# Substitutions in an antibody Fv against ribosomal RNA large subunit methyltransferase H

Target, bacterial ribosomal RNA large subunit methyltransferase H: MKIHIVVVGKPKLAYAKQGFAEYLSRLQRLHTVRVTHIADKHAYNSGEILAVTHGSVRIVLEIEGKQYDSEALAKFLKHREIDSKEISILIGGPEGLPADVRNQANYLWSLGKHTLPHDLAMVVTLEALYRTSTINAGLPYHK

Starting Fv: VH: QITLKESGPTLVKPTQTLTLTCTFSGFSEPADDIEISWIRQPPGKALEWLASILDEEFENYNPSLKSRLTVTKDTSKNQVVLTMTNMDPVDTATYYCARRIKMLFVYWGQGTLVTVSS VL: DIQMTQSPSSLSTSVGDRVTITCRASQDVEKYLAWYQQKPGKAPKLLIYDASNLQSGVASRFSGSGSGTDFTFTISSLQPEDVATYFCQQDVDYPFTFGQGTKLEIK

Structure prediction before any mutation:
Amino acid sequence: MKIHIVVVGKPKLAYAKQGFAEYLSRLQRLHTVRVTHIADKHAYNSGEILAVTHGSVRIVLEIEGKQYDSEALAKFLKHREIDSKEISILIGGPEGLPADVRNQANYLWSLGKHTLPHDLAMVVTLEALYRTSTINAGLPYHK
Amino acid sequence: QITLKESGPTLVKPTQTLTLTCTFSGFSEPADDIEISWIRQPPGKALEWLASILDEEFENYNPSLKSRLTVTKDTSKNQVVLTMTNMDPVDTATYYCARRIKMLFVYWGQGTLVTVSS
Amino acid sequence: DIQMTQSPSSLSTSVGDRVTITCRASQDVEKYLAWYQQKPGKAPKLLIYDASNLQSGVASRFSGSGSGTDFTFTISSLQPEDVATYFCQQDVDYPFTFGQGTKLEIK
């Protein structure tokens, strides 16, 4: 399937750079994955963010969103693969994404109620996507 | 024998909460694979998509109505429930449930007219 | 929101005539456009998806074409049972939106 990772900023810490690259590489073996990094000064340019995600199913990372378990997310992604549409995963900066972007989200996804550092949130998001992808592919990663 | 049927009140007073139930049957897939949408049509006006729900976890809403809508699904009963708060006369419409397949509304219920007036 | 504008708003023609209805999107919807038929007092029925693909069980006199922003729906030879309102729908971006409809009548 086609996955577009849209993220404000880049990983800054060494562990997050390595973790992001690792899970991105794993995802790219299973899907067509592209990454767009939004510069911090453009973090509130909702028009730009909506333009680069036009025609996709938008999943916005939001602490007040829903906490999906891995099996539920895997089923959802399987349905979206049949749609032949790109899925955009939007990860905001420390202050989140603009309200306009959140209002245009098809789904709001929470990684949990606990606040995560931005760098760690990027890695966790990619690992979660990989884990769900292994469920759909029948790979022995998920237990 | 695929069917979808809307049920609930046909008359609601302004400010009240509307609750509608869609009961679906006859599909070969498991209930948690049956994506149901709610769509309304005011008299003489265009259809308006309200909400969709795939399973008990994945729902989404029309942004313009998001604060007033809740959709839930009970897969054991083959039911999807729509709740819409603070009803107003402009919300008078025929309310349909439909099965969504590939972003399309393929199977429709007969609809239920909900009138909002004193 | 992507606005969908249909033309004409109503149409009166004779049995056997060719009917053409157009739909214009305010933004590029690629091929992701559907056409629905709604007979009086009934729910809509999906006729065409992805601009030109005929839904299963739909009569071959119905067809669609177009991409991007401009789309056309055609009935090659109007039948009495085709009296209905016809709607286009985009499924490219949220919220999914519908055209205002074209009411088709027999003279």

The site comprises a helical face from Ala72 to Asp83 and neighbouring segments around His54, Lys66, Lys85 and Tyr107. Binder residues are marked HC (heavy chain) or LC (light chain), and unmarked residues belong to the target. Numbering is sequential along each chain. All structures and binding effects described here are predicted rather than measured. Each variant is compared with the current lead, initially the starting Fv.

## HC Glu35Tyr/LC Val92Glu

HC Glu35Tyr/LC Val92Glu ranks far lower and yields no reliable pose. HC Glu35 forms a salt bridge with Arg80 that tyrosine cannot replace, while LC Val92 makes a backbone hydrogen bond to Lys85. Losing the bridge is a plausible cause, but the two effects are not separated.

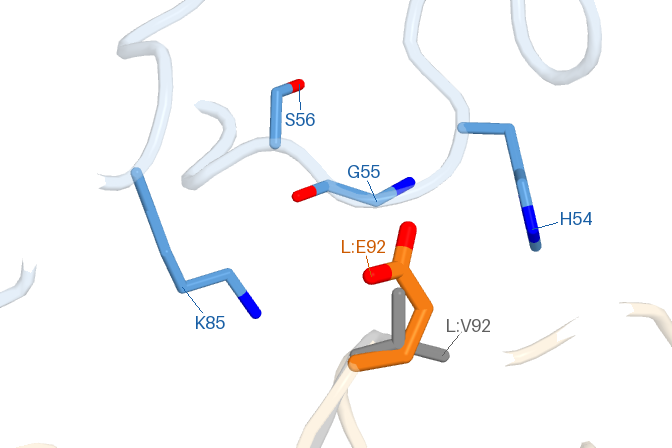
LC Val92Glu overlaid on the lead's pose near His54, Gly55 and Lys85, with the old side chain gray, the new one orange and target residues blue. Here and below, any dashes link polar atoms that lie close in one sampled model; the description keeps to bonds found in a majority of the models.

## HC Lys102Leu

HC Lys102Leu ranks far lower, and its placement is uncertain. The CDR-H3 lysine rests against Ile82, a neighbour that should also suit leucine. Its charge or reach may therefore matter, perhaps because Asp83 is nearby.

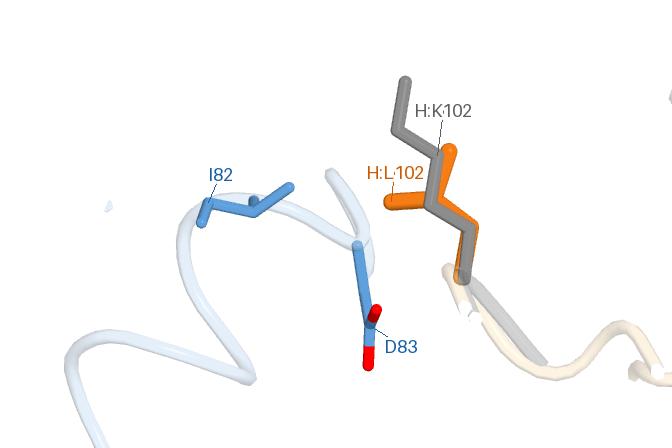
HC Lys102Leu beside Ile82 and Asp83.

## HC Leu54Gln/LC Asp91Gly

This pair ranks lower, without a dependable pose. HC Leu54 lies against Phe76 and His79, and LC Asp91 has a backbone hydrogen bond to Lys85. A polar amide may suit the aromatic patch poorly, or glycine may loosen CDR-L3.

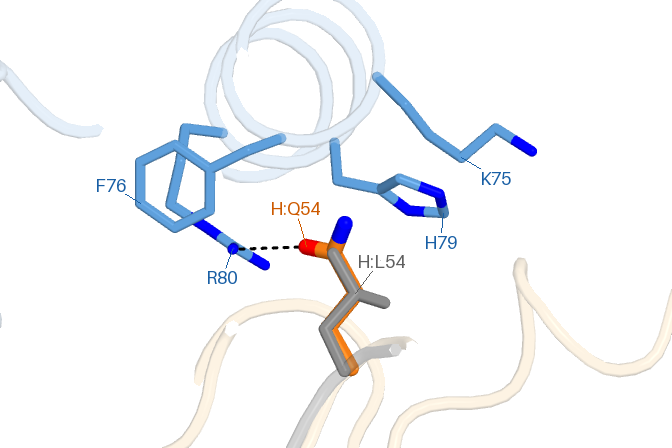
HC Leu54Gln with Lys75, Phe76, His79 and Arg80.

## LC Asp28Ser/Tyr94Pro

With LC Asp28Ser/Tyr94Pro, the design ranks lower and cannot be placed reliably. LC Asp28 makes a backbone hydrogen bond to His54, and LC Tyr94 leans on Asn106. Proline removes the aromatic ring and could reshape CDR-L3, although the serine may also contribute.

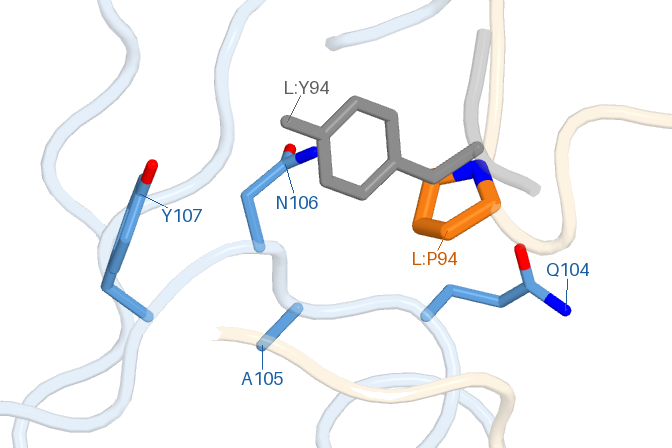
LC Tyr94Pro alongside Gln104 to Tyr107.

## HC Asp33Gln/Asn60Gln

The double glutamine variant ranks lower, with an uncertain binding mode. HC Asp33 pairs with Lys75 and hydrogen-bonds to His79, while HC Asn60 bonds to the Asn106 backbone. One substitution removes a complementary charge, and the other may overshoot a backbone partner.

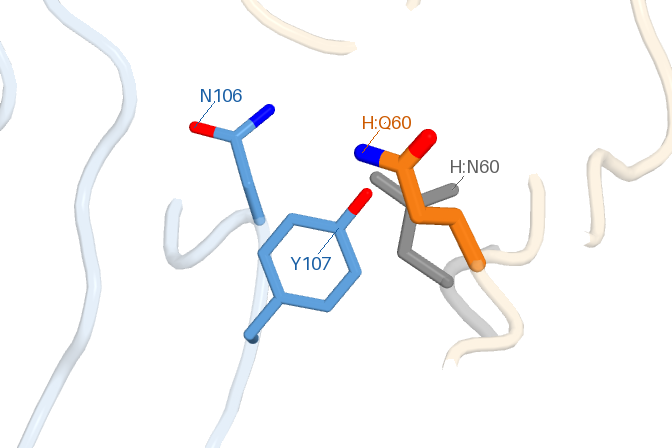
HC Asn60Gln next to Asn106 and Tyr107.

## HC Glu56Asp/Lys102Asn

HC Glu56Asp/Lys102Asn ranks far lower and gives no trustworthy pose. HC Glu56 only grazes Lys66, whereas HC Lys102 sits against Ile82. Given the leucine result, losing the lysine is the likelier cause.

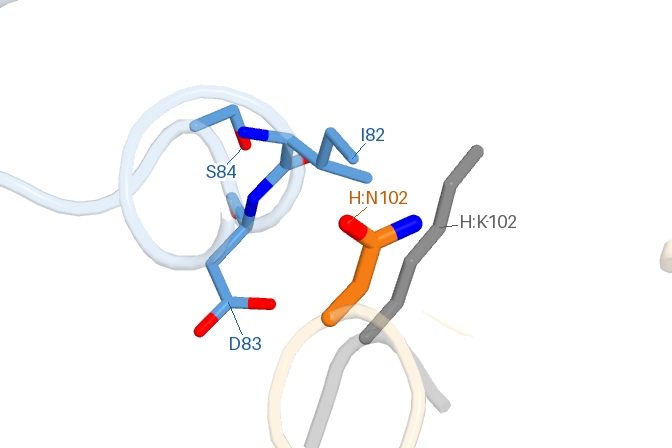
HC Lys102Asn near Ile82, Asp83 and Ser84.

## HC Asp55Leu/Glu59Asp

HC Asp55Leu/Glu59Asp ranks far higher and becomes the current lead. HC Asp55 scarcely reaches Ala72 and Lys75, but leucine packs against both, plausibly because the alanine methyl and lysine methylenes offer a nonpolar surface. The shorter HC Asp59 keeps the Lys66 salt bridge while giving up packing there. A backbone hydrogen bond to Lys66 also shifts from HC Glu57 to HC Glu56. Neither substitution can be credited alone.

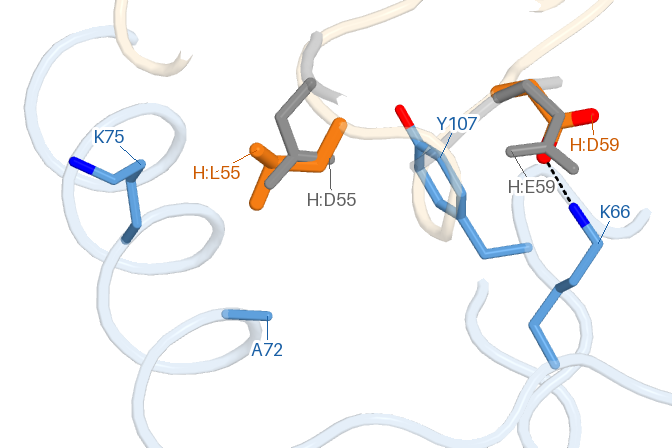
HC Asp55Leu/Glu59Asp with Lys66, Ala72, Lys75 and Tyr107.

## HC Asp59Pro/LC Asp93Ala

This combination ranks lower. HC Pro59 gives up the Lys66 salt bridge and merely brushes Asn106 and Tyr107, and HC Glu56 loses its bond to Lys66. LC Ala93 keeps little of the aspartate's contact with Gly55. Added packing of HC Asp33 against His79 apparently does not compensate.

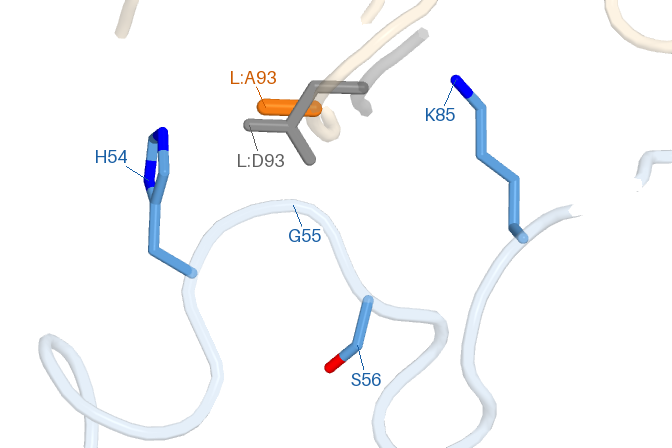
LC Asp93Ala near His54, Gly55, Ser56 and Lys85.

## HC Arg100Pro

HC Arg100Pro ranks about level with the current lead and is not kept. The arginine bridges to Asp83 but also lies near the positive Arg80, so attraction and repulsion may offset each other. Proline makes no persistent contact, and HC Glu35 now sits near the like-charged Asp83.

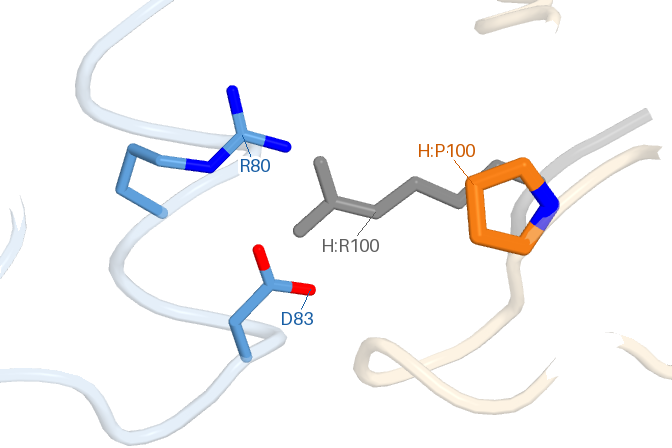
HC Arg100Pro with Arg80 and Asp83.

## HC Arg100Glu

Reversing the charge with HC Arg100Glu leaves the rank essentially unchanged, and the arginine stays. Glutamate finds no stable partner, even in Arg80, which suggests that this position contributes little overall.

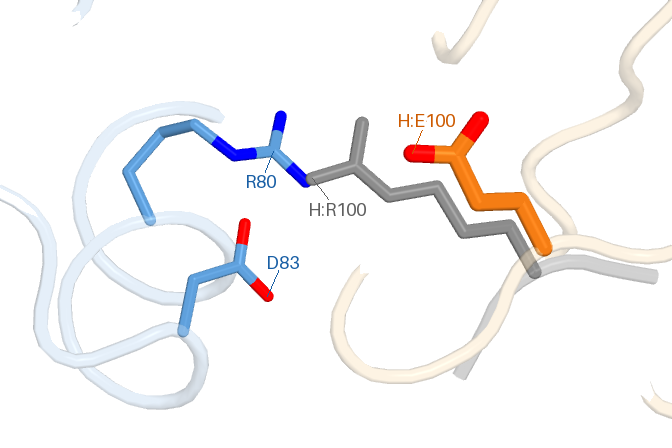
HC Arg100Glu with Arg80 and Asp83.

## HC Leu54Gln/Phe58Met

HC Leu54Gln/Phe58Met ranks far lower and lacks a reliable pose. In the current lead, HC Leu54 covers Lys75, Phe76 and His79, while HC Phe58 nestles among Tyr68, Ala72, Leu73, Phe76 and Tyr107. A polar amide and a flexible thioether probably fit this largely hydrophobic surface less well.

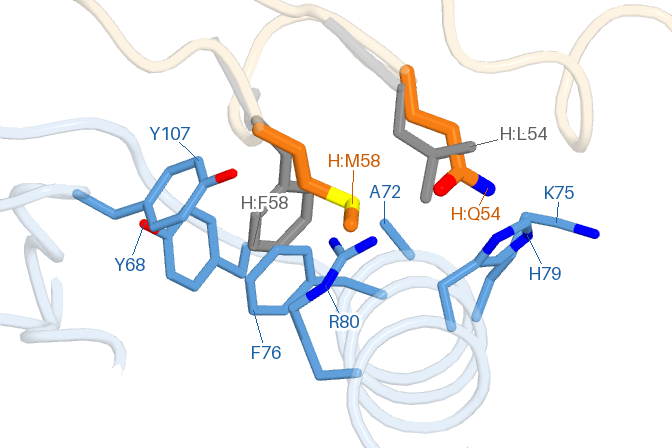
HC Leu54Gln/Phe58Met overlaid on the lead's pose near Tyr68, Phe76, His79 and Tyr107.

## HC Glu56Trp/Lys102Tyr

Together these aromatic substitutions rank far lower, leaving the pose unresolved. HC Glu56 supplies a backbone bond to Lys66, which a bulky indole might disturb. The loss of HC Lys102 beside Ile82 could be enough by itself, as it is with leucine.

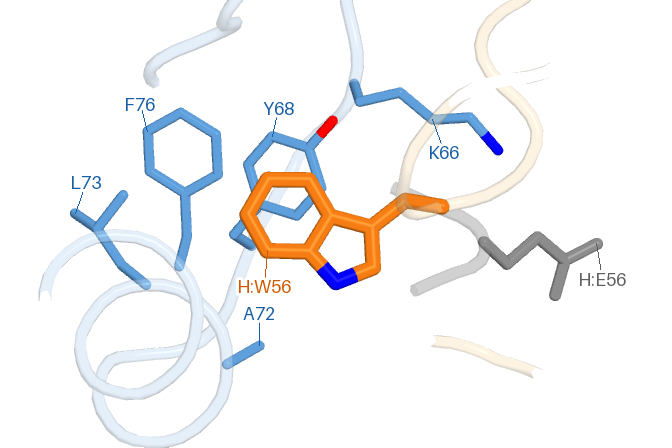
HC Glu56Trp near Lys66, Tyr68, Ala72 and Phe76.

## LC Val92Tyr

LC Val92Tyr ranks higher and is carried forward. The backbone hydrogen bond to Lys85 persists, and the ring adds packing against His54 and Gly55. The gain probably comes from reaching a loop that valine is too short to cover.

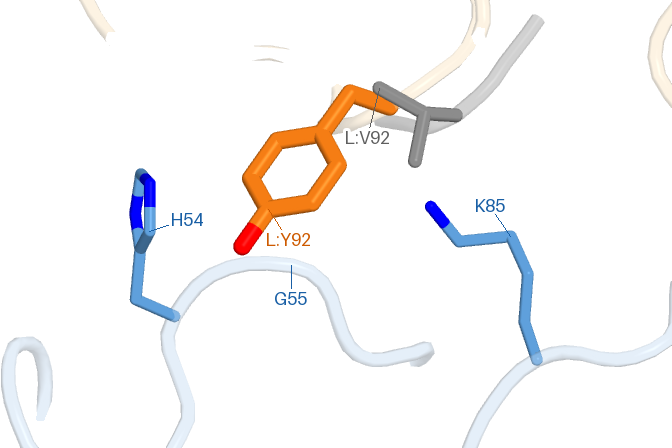
LC Val92Tyr with His54, Gly55 and Lys85.

## HC Glu57Trp/LC Tyr92Thr

This variant ranks far lower. HC Trp57 retains contact with Tyr68, adds Asp69 and Ala72, and removes a negative charge near Asp69. However, HC Glu56 loses its bond to Lys66, and LC Thr92 keeps the Lys85 bond but not the packing against His54 and Gly55. These losses may contribute, though the contacts do not clearly explain so large a drop.

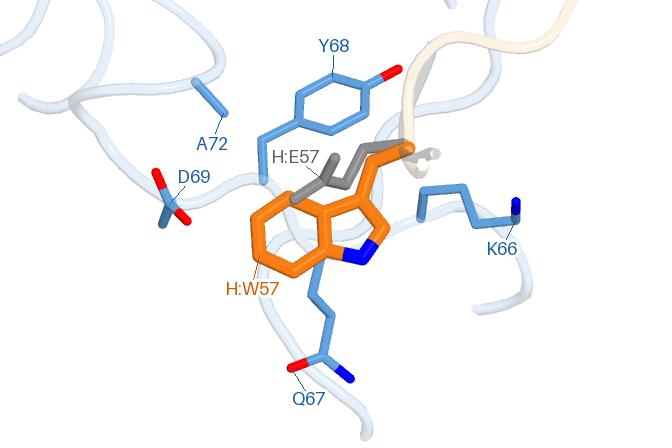
HC Glu57Trp near Lys66, Tyr68, Asp69 and Ala72.

## HC Asn60Thr/LC Tyr32Lys

HC Asn60Thr/LC Tyr32Lys ranks higher and becomes the current lead. In the preceding lead, HC Asn60 only packs against Asn106 and Tyr107. Threonine keeps the Tyr107 contact and hydrogen-bonds to the Asn106 backbone. LC Tyr32 skims Ser84, and lysine lightly touches Asp83 too, perhaps adding electrostatic attraction. Either substitution could account for the gain, which comes although LC Tyr92 and LC Asp93 lose their packing against the His54–Gly55 loop.

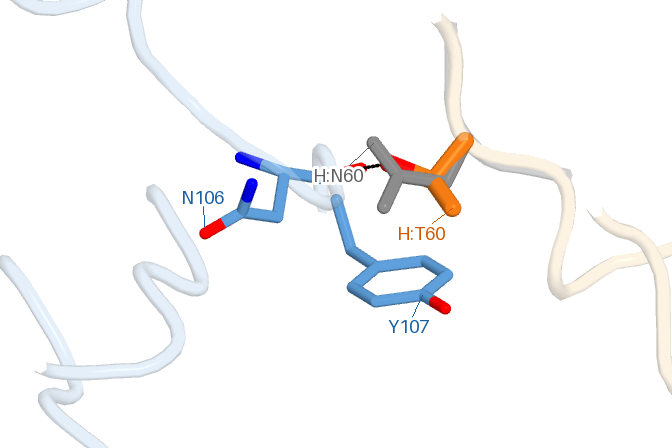
HC Asn60Thr beside Asn106 and Tyr107.

## HC Asp33Trp/Phe58Ile

With HC Asp33Trp/Phe58Ile, the design ranks far lower. HC Trp33 spreads over Lys75, Lys78 and His79 and makes a backbone bond to His79, but forfeits the Lys75 salt bridge. HC Ile58 keeps the phenylalanine's partners except Leu73. HC Asp32 and HC Leu55 also stop packing against Lys75, and HC Glu56 loses its Lys66 bond. Poorer charge pairing and a less filled hydrophobic patch are both plausible causes.

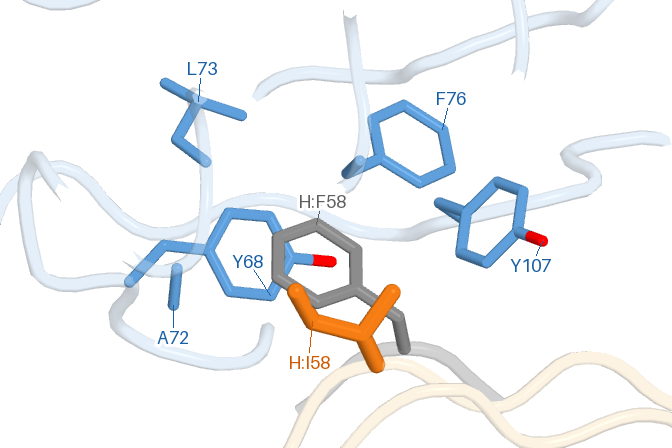
HC Phe58Ile among Tyr68, Ala72, Leu73, Phe76 and Tyr107.

## LC Tyr94Gln

LC Tyr94Gln ranks about the same and is not adopted. A hydrogen bond to Asn106 replaces ring packing against that residue, apparently an even exchange.

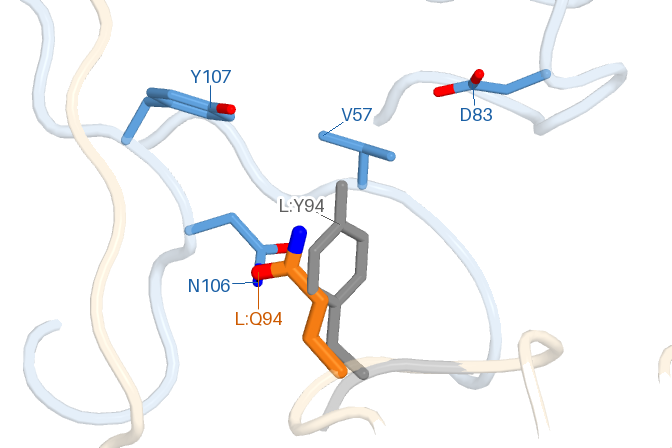
LC Tyr94Gln with Val57, Asp83, Asn106 and Tyr107.

## The final design and the target's preferences

The best design carries HC Asp55Leu/Glu59Asp/Asn60Thr and LC Tyr32Lys/Val92Tyr. It ranks far higher than the starting Fv, and its interface is predicted with confidence.

Final Fv: VH: QITLKESGPTLVKPTQTLTLTCTFSGFSEPADDIEISWIRQPPGKALEWLASILLEEFDTYNPSLKSRLTVTKDTSKNQVVLTMTNMDPVDTATYYCARRIKMLFVYWGQGTLVTVSS VL: DIQMTQSPSSLSTSVGDRVTITCRASQDVEKKLAWYQQKPGKAPKLLIYDASNLQSGVASRFSGSGSGTDFTFTISSLQPEDVATYFCQQDYDYPFTFGQGTKLEIK

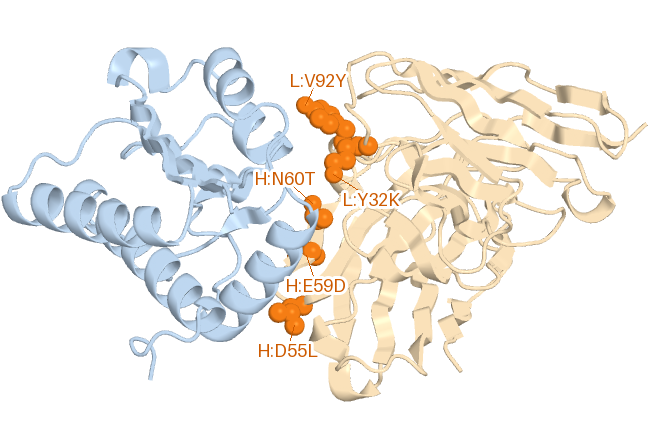
The final complex, with the target pale blue, the binder pale orange and side chains that differ from the start as orange spheres.

The predictions favor a hydrophobic CDR-H2 against the helical face, with phenylalanine at HC 58 and leucines at HC 54 and 55. Around it, they favor acidic partners for the target's basic residues: HC Asp32 and HC Asp33 for Lys75, HC Glu35 for Arg80, and HC Asp59 for Lys66. HC Thr60, bonded to the Asn106 backbone, is favored together with LC Lys32. These preferences rest on modelled contacts and paired substitutions, whereas single substitutions support lysine at HC 102 and tyrosine at LC 92.

HC 100 tolerates proline or glutamate, and LC 94 tolerates glutamine. The predictions disfavor replacing HC Lys102, as well as variants that remove the bridges to Lys66, Lys75 or Arg80, make HC 54 polar, or take the ring from HC 58. Extra bulk is no assurance of better predicted binding, since the variants with tryptophan at HC 33 or 57 gain local contacts yet rank far lower.